User: The target is acylphosphatase: MMSKAAAVRLSFGGRVQGVGFREFTRRQAADFNLAGYVKNMPDGSLQVVAEGQRPDILHFIENLMSGPPGAIVKTVDTQWIEPAGGYADFQIAY

The starting nanobody, numbered sequentially along its chain, is: QGQLVESGGGLVQPGGSLRLSCADAGDIAIISVMAWYRQAPGKERELVARITSSGFTNYADFVKGRFTISRDNAKSTLYLQMNSLKPEDTAMYYCARFDLNEATGWVDDYWGQGTRVTVSA

Co-folded model of the target and the binder:
Amino acid sequence: MMSKAAAVRLSFGGRVQGVGFREFTRRQAADFNLAGYVKNMPDGSLQVVAEGQRPDILHFIENLMSGPPGAIVKTVDTQWIEPAGGYADFQIAY
Amino acid sequence: QGQLVESGGGLVQPGGSLRLSCADAGDIAIISVMAWYRQAPGKERELVARITSSGFTNYADFVKGRFTISRDNAKSTLYLQMNSLKPEDTAMYYCARFDLNEATGWVDDYWGQGTRVTVSA
Repeated sequence: MMSKAAAVRLSFGGRVQGVGFREFTRRQAADFNLAGYVKNMPDGSLQVVAEGQRPDILHFIENLMSGPPGAIVKTVDTQWIEPAGGYADFQIAY
Repeated sequence: QGQLVESGGGLVQPGGSLRLSCADAGDIAIISVMAWYRQAPGKERELVARITSSGFTNYADFVKGRFTISRDNAKSTLYLQMNSLKPEDTAMYYCARFDLNEATGWVDDYWGQGTRVTVSA
């Protein structure tokens, strides 16, 4: 598919910290060739920024909704944003 | 609004096979995940397997390669092929769908009524 890159900022709510979710997210992003980051937020949510092709981002969200075995995803806030273009890979941020 | 209807349960001897089906008559959200859960008498409901719209699968450890989840999007049907069945697989099996409502951010869940699987000599 020949289209412009897309970017998304996601906020996951539920039982999403302390369950291996950041590493799960990084591995899923690599499988979909997405760049960006994942970060635990002080309010207990998981923040994800991902850049790549929109179809890949949509499948990425589905995989994250499934989550690692200890996670319970209750909410996903999705904000499509302009690609920053500055990410070389997908990393865990602190 | 979808309705989930399971079928394919029954009585089978140890080592036997069953194929469970789940018909989903409703419109599926763009972002959704389907799953099979089971509940044995006196136990909590537990995940058996999940599958995304892209075909990514995740299995509970107790499956150990014996079960296969699959989805036929054209027929709106979810399957669970169960091989090498054991007495401990005896349970009510439920189909579920989890949809992301992008407008609200909530993950909405839908459940079937279940189909009974009994594995005994």

Reply: All structures and outcomes here are computed from predictions of the binding interface, not measured.

User: What does R50Y+S53P do to the starting nanobody?

Reply: It underperforms the start in silico by a wide margin. The binder's Arg50 in CDR2 hydrogen-bonds to target Ser66 and the Gly67 backbone, while its Ser53 bonds to target Glu62 through both backbone and side chain. The variant cannot be placed reliably, but proline lacks serine's backbone NH and hydroxyl, and tyrosine probably cannot reproduce arginine's bonds.

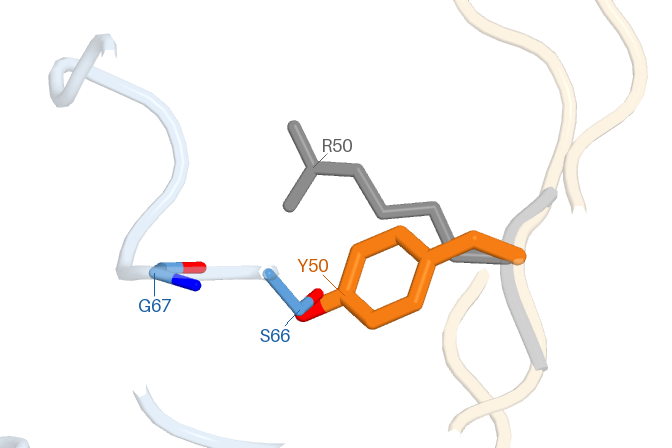
R50Y is overlaid on the earlier pose, with the old side chain gray, the new one orange, and target Ser66 and Gly67 blue. Dashes in these pictures mark polar contacts in a single prediction; the description keeps to bonds found in a majority of the models.

User: How does V33Y+F56I+L100Y fare?

Reply: This trial underperforms in silico. The binder's Val33 and Leu100 both lie against target Met65, and its Phe56 rests on target Gln28 and Asn63. The new contacts are uncertain, though two tyrosines may crowd the methionine, and isoleucine gives up a flat aromatic face.

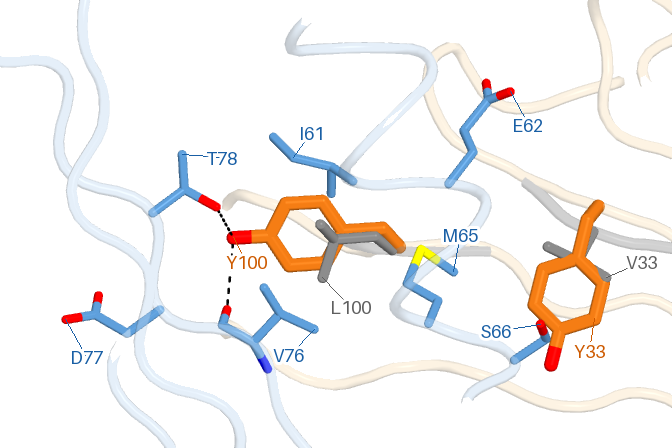
L100Y and V33Y appear with target residues including Met65, Val76 and Thr78.

User: And I31V+F98W+V107A?

Reply: It underperforms heavily in silico. Binder Ile31 covers target Leu58, Ile61, Glu62 and Met65, a methionine that binder Val107 also contacts and Phe98 grazes. No dependable pose emerges. Shortening the aliphatic side chains could leave this largely hydrophobic patch underfilled, and tryptophan may not fit.

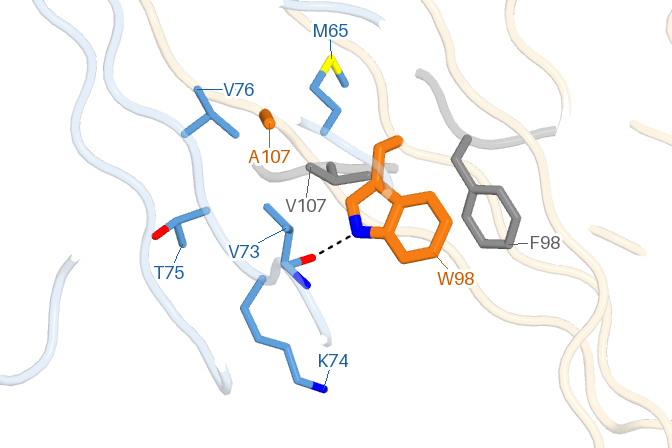
V107A and F98W are shown with target Met65 and Val73 through Val76.

User: What about S32N+R50Y?

Reply: The pair greatly underperforms in silico. Binder Ser32 only brushes target Glu62 and Met65, whereas Arg50 holds the end of the target helix at Ser66. The variant's placement is unresolved. Both trials containing R50Y suggest that arginine's long, hydrogen-donating side chain matters, although neither isolates it.

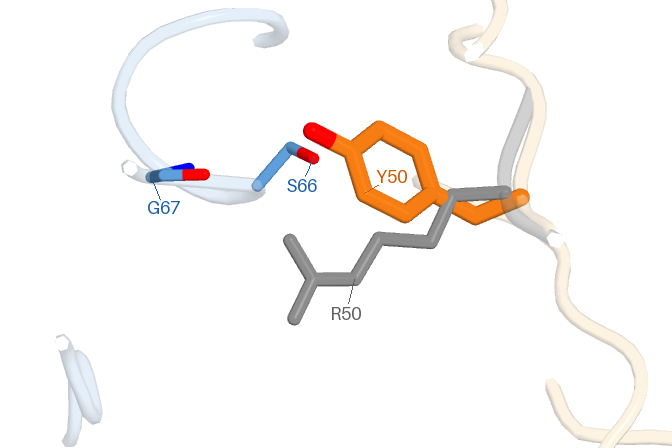
R50Y is laid onto the earlier pose beside target Ser66 and Gly67.

User: What happens with F56Y+D99S?

Reply: It outperforms the start in silico and becomes the incumbent. Binder Tyr56 keeps the ring's contacts with target Gln28 and Asn63 and adds a hydrogen bond to Gln28, while binder Val107 gains contact with target Val73. A hydroxyl plausibly suits these polar amides. Binder position 99 has no lasting target contact before or after, but an indirect effect on CDR3 remains possible.

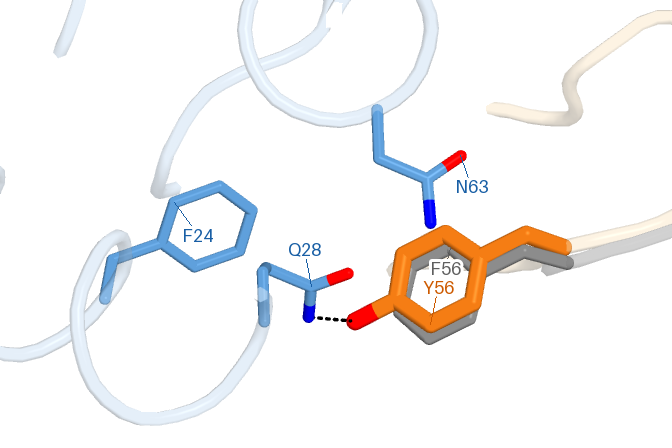
F56Y is shown with target Phe24, Gln28 and Asn63.

User: Building on that, how does S53R+N58Y+V107Q do?

Reply: In silico, it underperforms the incumbent severely. Binder Ser53 and Asn58 hydrogen-bond to target Glu62 and the Gly67 backbone, respectively, and binder Val107 sits against target Met65, Val73 and Lys74. With no trustworthy new pose, one can only infer that bulky replacements disturb those bonds, or that polar glutamine suits the greasy site poorly.

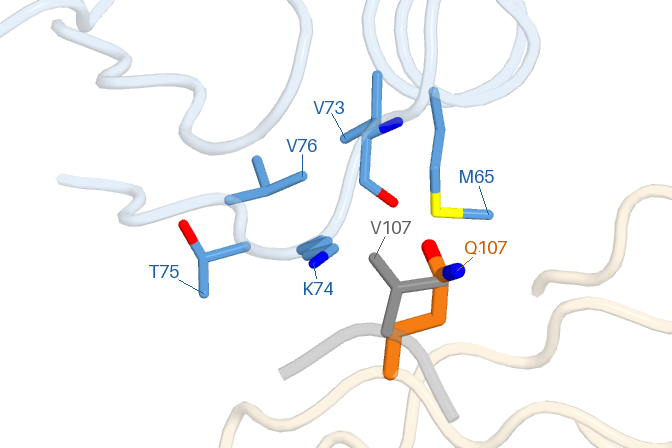
V107Q is superimposed on the earlier pose near target Met65 and Val73 through Val76.

User: What does S32R+Y56A+G105Q give?

Reply: A design that strongly underperforms in silico. In the incumbent, the backbones of Ser32 and Gly105 bond to target Glu62 and Val76, respectively, and Tyr56 engages target Gln28 and Asn63. The variant has no clear placement. Alanine removes the ring, while arginine and glutamine may be too large where the backbone approaches so closely.

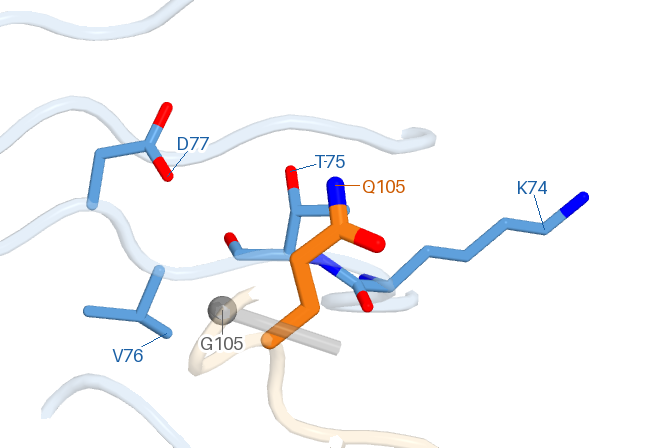
G105Q is overlaid on the earlier pose alongside target Lys74 through Asp77.

User: How about R50S+S54D+N58Q?

Reply: It underperforms by a long way in silico. The binder's Arg50 and Asn58 both bond to the target's Gly67 backbone, and its Ser54 touches target His59. Serine is probably too short to replace arginine, but the pose is too uncertain to separate that from the added negative charge or the longer amide.

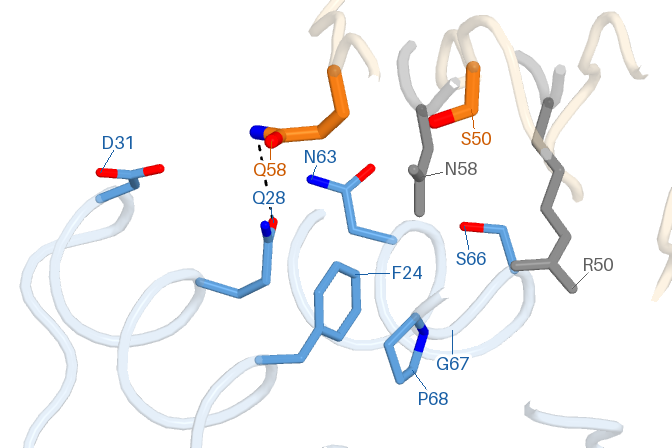
R50S and N58Q appear with target residues including Asn63, Ser66, Gly67 and Pro68.

User: What is the result of I31L+W106R+V107I?

Reply: It outperforms the incumbent in silico by a large margin, and all three mutations carry forward. Ile31 in the outgoing design contacts target Glu62 and Met65, whereas leucine lies against Leu58 and Ile61 and bonds to Glu62 through its backbone. Binder Trp106 leans on target Lys74 and Thr75, but arginine only skims Lys74, so that ring seems dispensable. Binder Ile107 loses target Met65 while keeping Val73, Lys74 and the backbone pairing with Lys74.

CDR2 gains too: its Arg50 and Ser54 hydrogen-bond to target Ser66 and Asn63, respectively, and its Tyr56 reaches target Ser66. The reshaped hydrophobic side chains may seat the whole nanobody better along the helix, though no single mutation can take the credit.

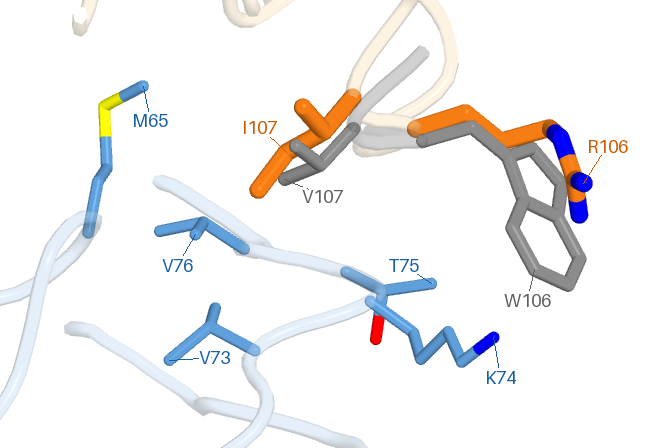
V107I and W106R are shown with target Met65 and Val73 through Val76.

User: From there, what does I30R+S53R do?

Reply: It underperforms the new incumbent in silico. Binder Ile30 rests on target Leu58, whereas Arg30 merely grazes Leu58, Glu62 and Trp80. Binder Arg53 keeps the backbone bond to target Glu62 but loses serine's side-chain bond. Opposite charges produce no salt bridge here, suggesting that a short, well-placed donor serves this glutamate better.

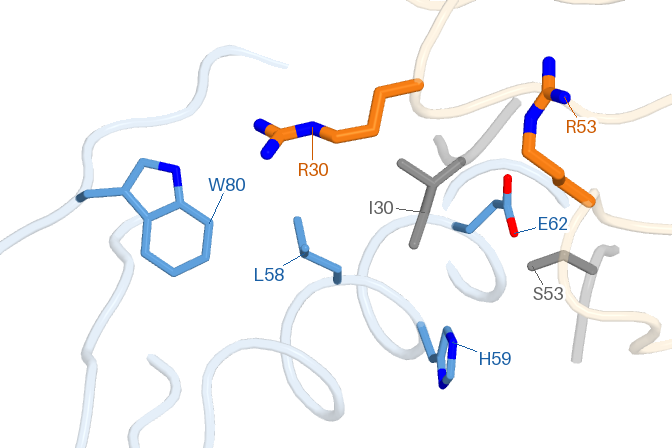
I30R and S53R appear with target Leu58, His59, Glu62 and Trp80.

User: And I30E+G105Y?

Reply: That combination underperforms sharply in silico. Binder Glu30 still contacts target Leu58, and binder Tyr105 retains the backbone bond to target Val76 while adding contact with Asp77. However, binder Ser32 and Ser54 lose their bonds to target Glu62 and Asn63. Either a charge beside the leucine or the new ring may shift the nanobody on the helix.

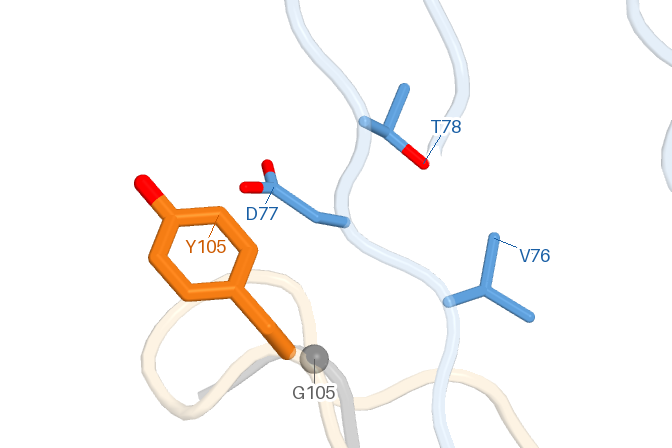
G105Y is shown beside target Val76, Asp77 and Thr78.

User: How does T52V+S54K+I107Y compare?

Reply: In silico it underperforms drastically. Binder Thr52 and Ser54 both hydrogen-bond to target Asn63, and binder Ile107 fits against target Val73 and Lys74. The prediction settles on no convincing arrangement. Removing both hydroxyls probably disrupts the polar contacts, and tyrosine may be too large beside the strand.

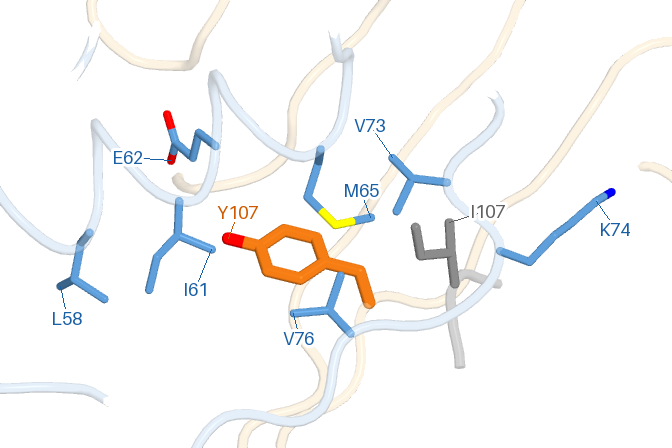
I107Y appears with target residues including Met65, Val73, Lys74 and Val76.

User: What comes of G105Y+D109E?

Reply: It greatly underperforms the incumbent in silico. Binder Tyr105 keeps glycine's backbone bond and lies against target Val76 and Asp77, while binder residue 109 makes no persistent contact in either form. In CDR2, Arg50 loses a bond to target Ser66, and Tyr56 loses its bond to the target's Gly67 backbone. Added bulk at the strand may cost contacts elsewhere.

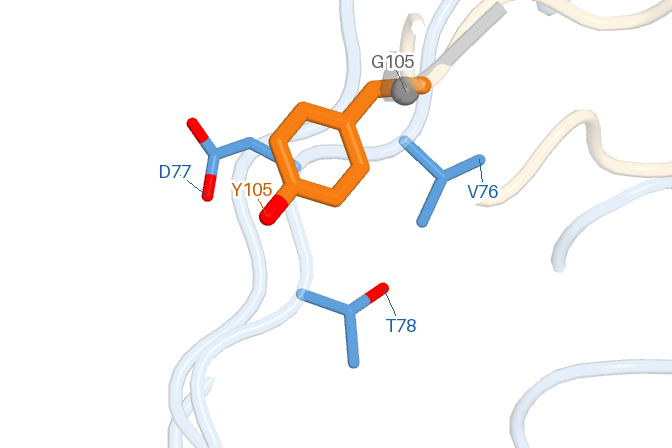
G105Y is drawn with target Val76 through Thr78.

User: What about I30L+L31M+S32I?

Reply: This CDR1 variant underperforms in silico. Binder Leu30 and Met31 touch more of the target helix, with methionine spanning Leu58, Ile61, Glu62 and Met65. Yet binder Ile32 loses serine's backbone bond to target Glu62, and binder Thr52 lets go of target Asn63. The broader packing apparently does not repay the lost polar contacts.

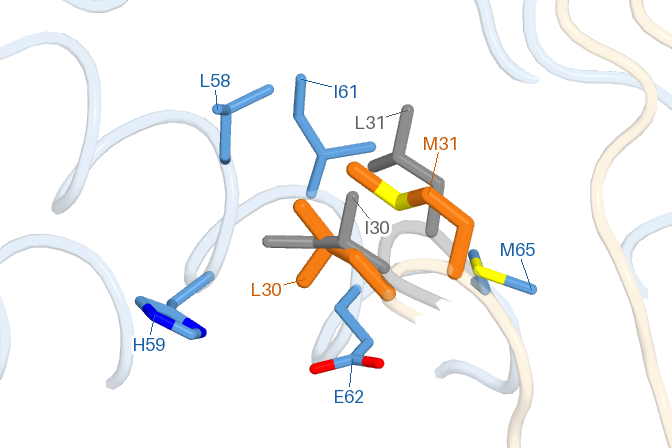
L31M and I30L are shown with target Leu58, His59, Ile61, Glu62 and Met65.

User: How does S53R+G105Y turn out?

Reply: It underperforms in silico, and the gap is large. Where binder Ser53 hydrogen-bonds to target Glu62, arginine makes only glancing contact. Binder Tyr105 again meets target Val76 and Asp77, while binder Ser32 and Ser54 lose their bonds to the helix. Either larger side chain could be loosening that network.

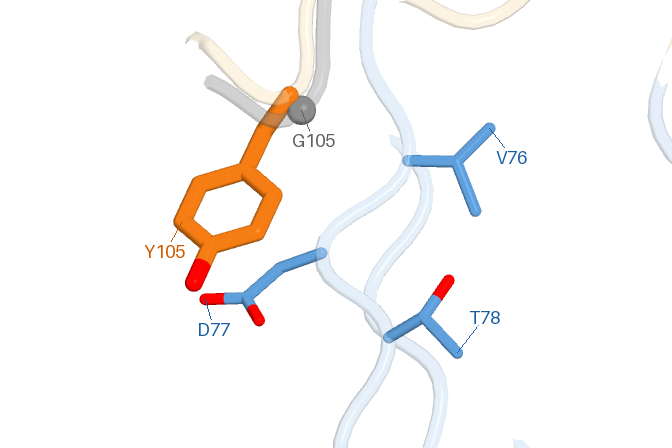
G105Y appears next to target Val76, Asp77 and Thr78.

User: And A103S+G105Y?

Reply: The variant underperforms heavily in silico. Neither alanine nor serine at binder position 103 consistently touches the target. Tyr105 keeps the backbone pairing and rests on target Val76 and Asp77, but binder Thr52 and Ser54 lose their bonds to target Asn63. G105Y is never tested alone, yet similar outcomes with different partners make it the likely cause.

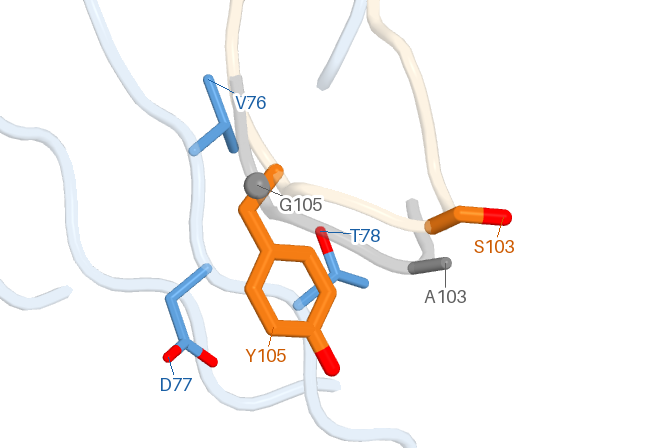
G105Y and A103S are drawn with target Val76 through Thr78.

User: What does S54L+Y56S+L100Y do?

Reply: It underperforms by a wide margin in silico. Binder Leu54 still touches target His59 but loses the bond to Asn63. Binder Ser56 gives up tyrosine's contacts with target Phe24, Asn63, Ser66 and Gly67. Binder Tyr100 keeps leucine's partners, target Met65 and Val76, and adds Ile61 and a hydrogen bond to Thr78, while binder Glu102 gains a salt bridge to target Arg54. These gains seem outweighed by the CDR2 losses and by binder Gly105 losing its backbone bond to target Val76.

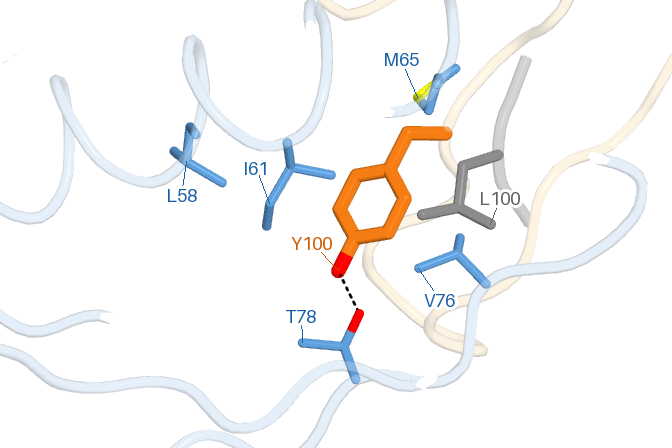
L100Y is shown with target Leu58, Ile61, Met65, Val76 and Thr78.

User: How does L31I+S53N fare?

Reply: In silico, it underperforms the incumbent. Binder Ile31 still contacts target Leu58 and Ile61 but lacks leucine's backbone bond to Glu62. Binder Asn53 preserves serine's bonds to that glutamate, though binder Val33 and Arg50 lose some of their hold on target Ser66. Even modest changes in branching and length may alter the fit along the helix.

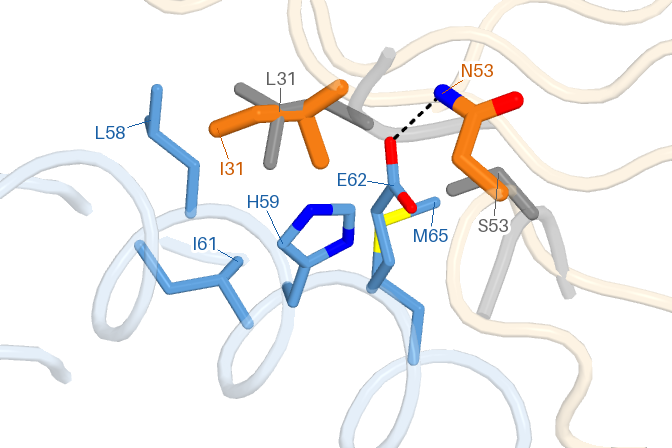
L31I and S53N appear with target Leu58, His59, Ile61, Glu62 and Met65.

User: What happens with T52K+G105F?

Reply: It underperforms severely in silico. Binder Thr52 nestles against target Glu62 and Asn63, bonding to the latter, and binder Gly105 pairs with the target's Val76 backbone. The variant's contacts cannot be read reliably. Lysine may be too long for threonine's niche, and phenylalanine brings much the same bulk as tyrosine.

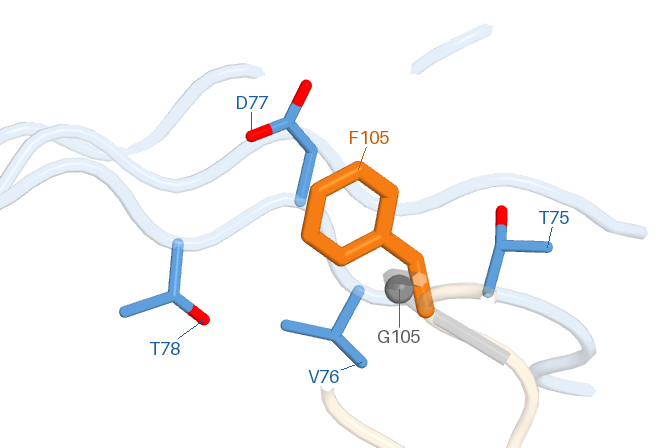
G105F is shown beside target Thr75 through Thr78.

User: Which design is best overall?

Reply: The incumbent carrying I31L+F56Y+D99S+W106R+V107I, which far outperforms the start in silico. Its interface is predicted with moderate confidence, and its sequence is: QGQLVESGGGLVQPGGSLRLSCADAGDIAILSVMAWYRQAPGKERELVARITSSGYTNYADFVKGRFTISRDNAKSTLYLQMNSLKPEDTAMYYCARFSLNEATGRIDDYWGQGTRVTVSA

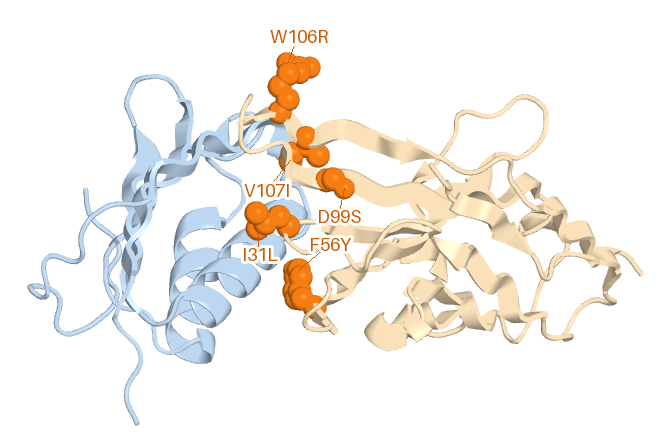
The final complex shows the target in pale blue and the binder in pale orange, with side chains that differ from the start as orange spheres.

User: What does this target want from a binder?

Reply: The predictions favor a binder that holds both the target helix from Leu58 to Ser66 and the strand from Val73 to Val76. Aliphatic side chains cover the hydrophobic surface: binder Ile30 and Leu31 at target Leu58, binder Val33 and Leu100 at target Met65, and binder Ile107 at target Val73. The backbones of binder Gly105 and Ile107 pair with the strand.

The helix's polar side appears to prefer small hydrogen-bonding partners. Target Glu62 takes binder Ser53 and the backbones of Leu31 and Ser32, while target Asn63 takes binder Thr52 and Ser54. Around target Ser66 and Gly67, the favored binder residues are the long donor Arg50, the amide Asn58 and the hydroxyl-bearing ring of Tyr56.

Because the mutations come in groups, advice on any one position is an inference. With that limit, the predictions argue against bulk at binder position 105, arginine or proline at 53, charge at 30, tyrosine at 100, replacing Arg50, removing the ring at 56, and tiny, polar or aromatic residues at 107. They favor preserving the hydrogen bonds along the helix over adding local contacts at their expense.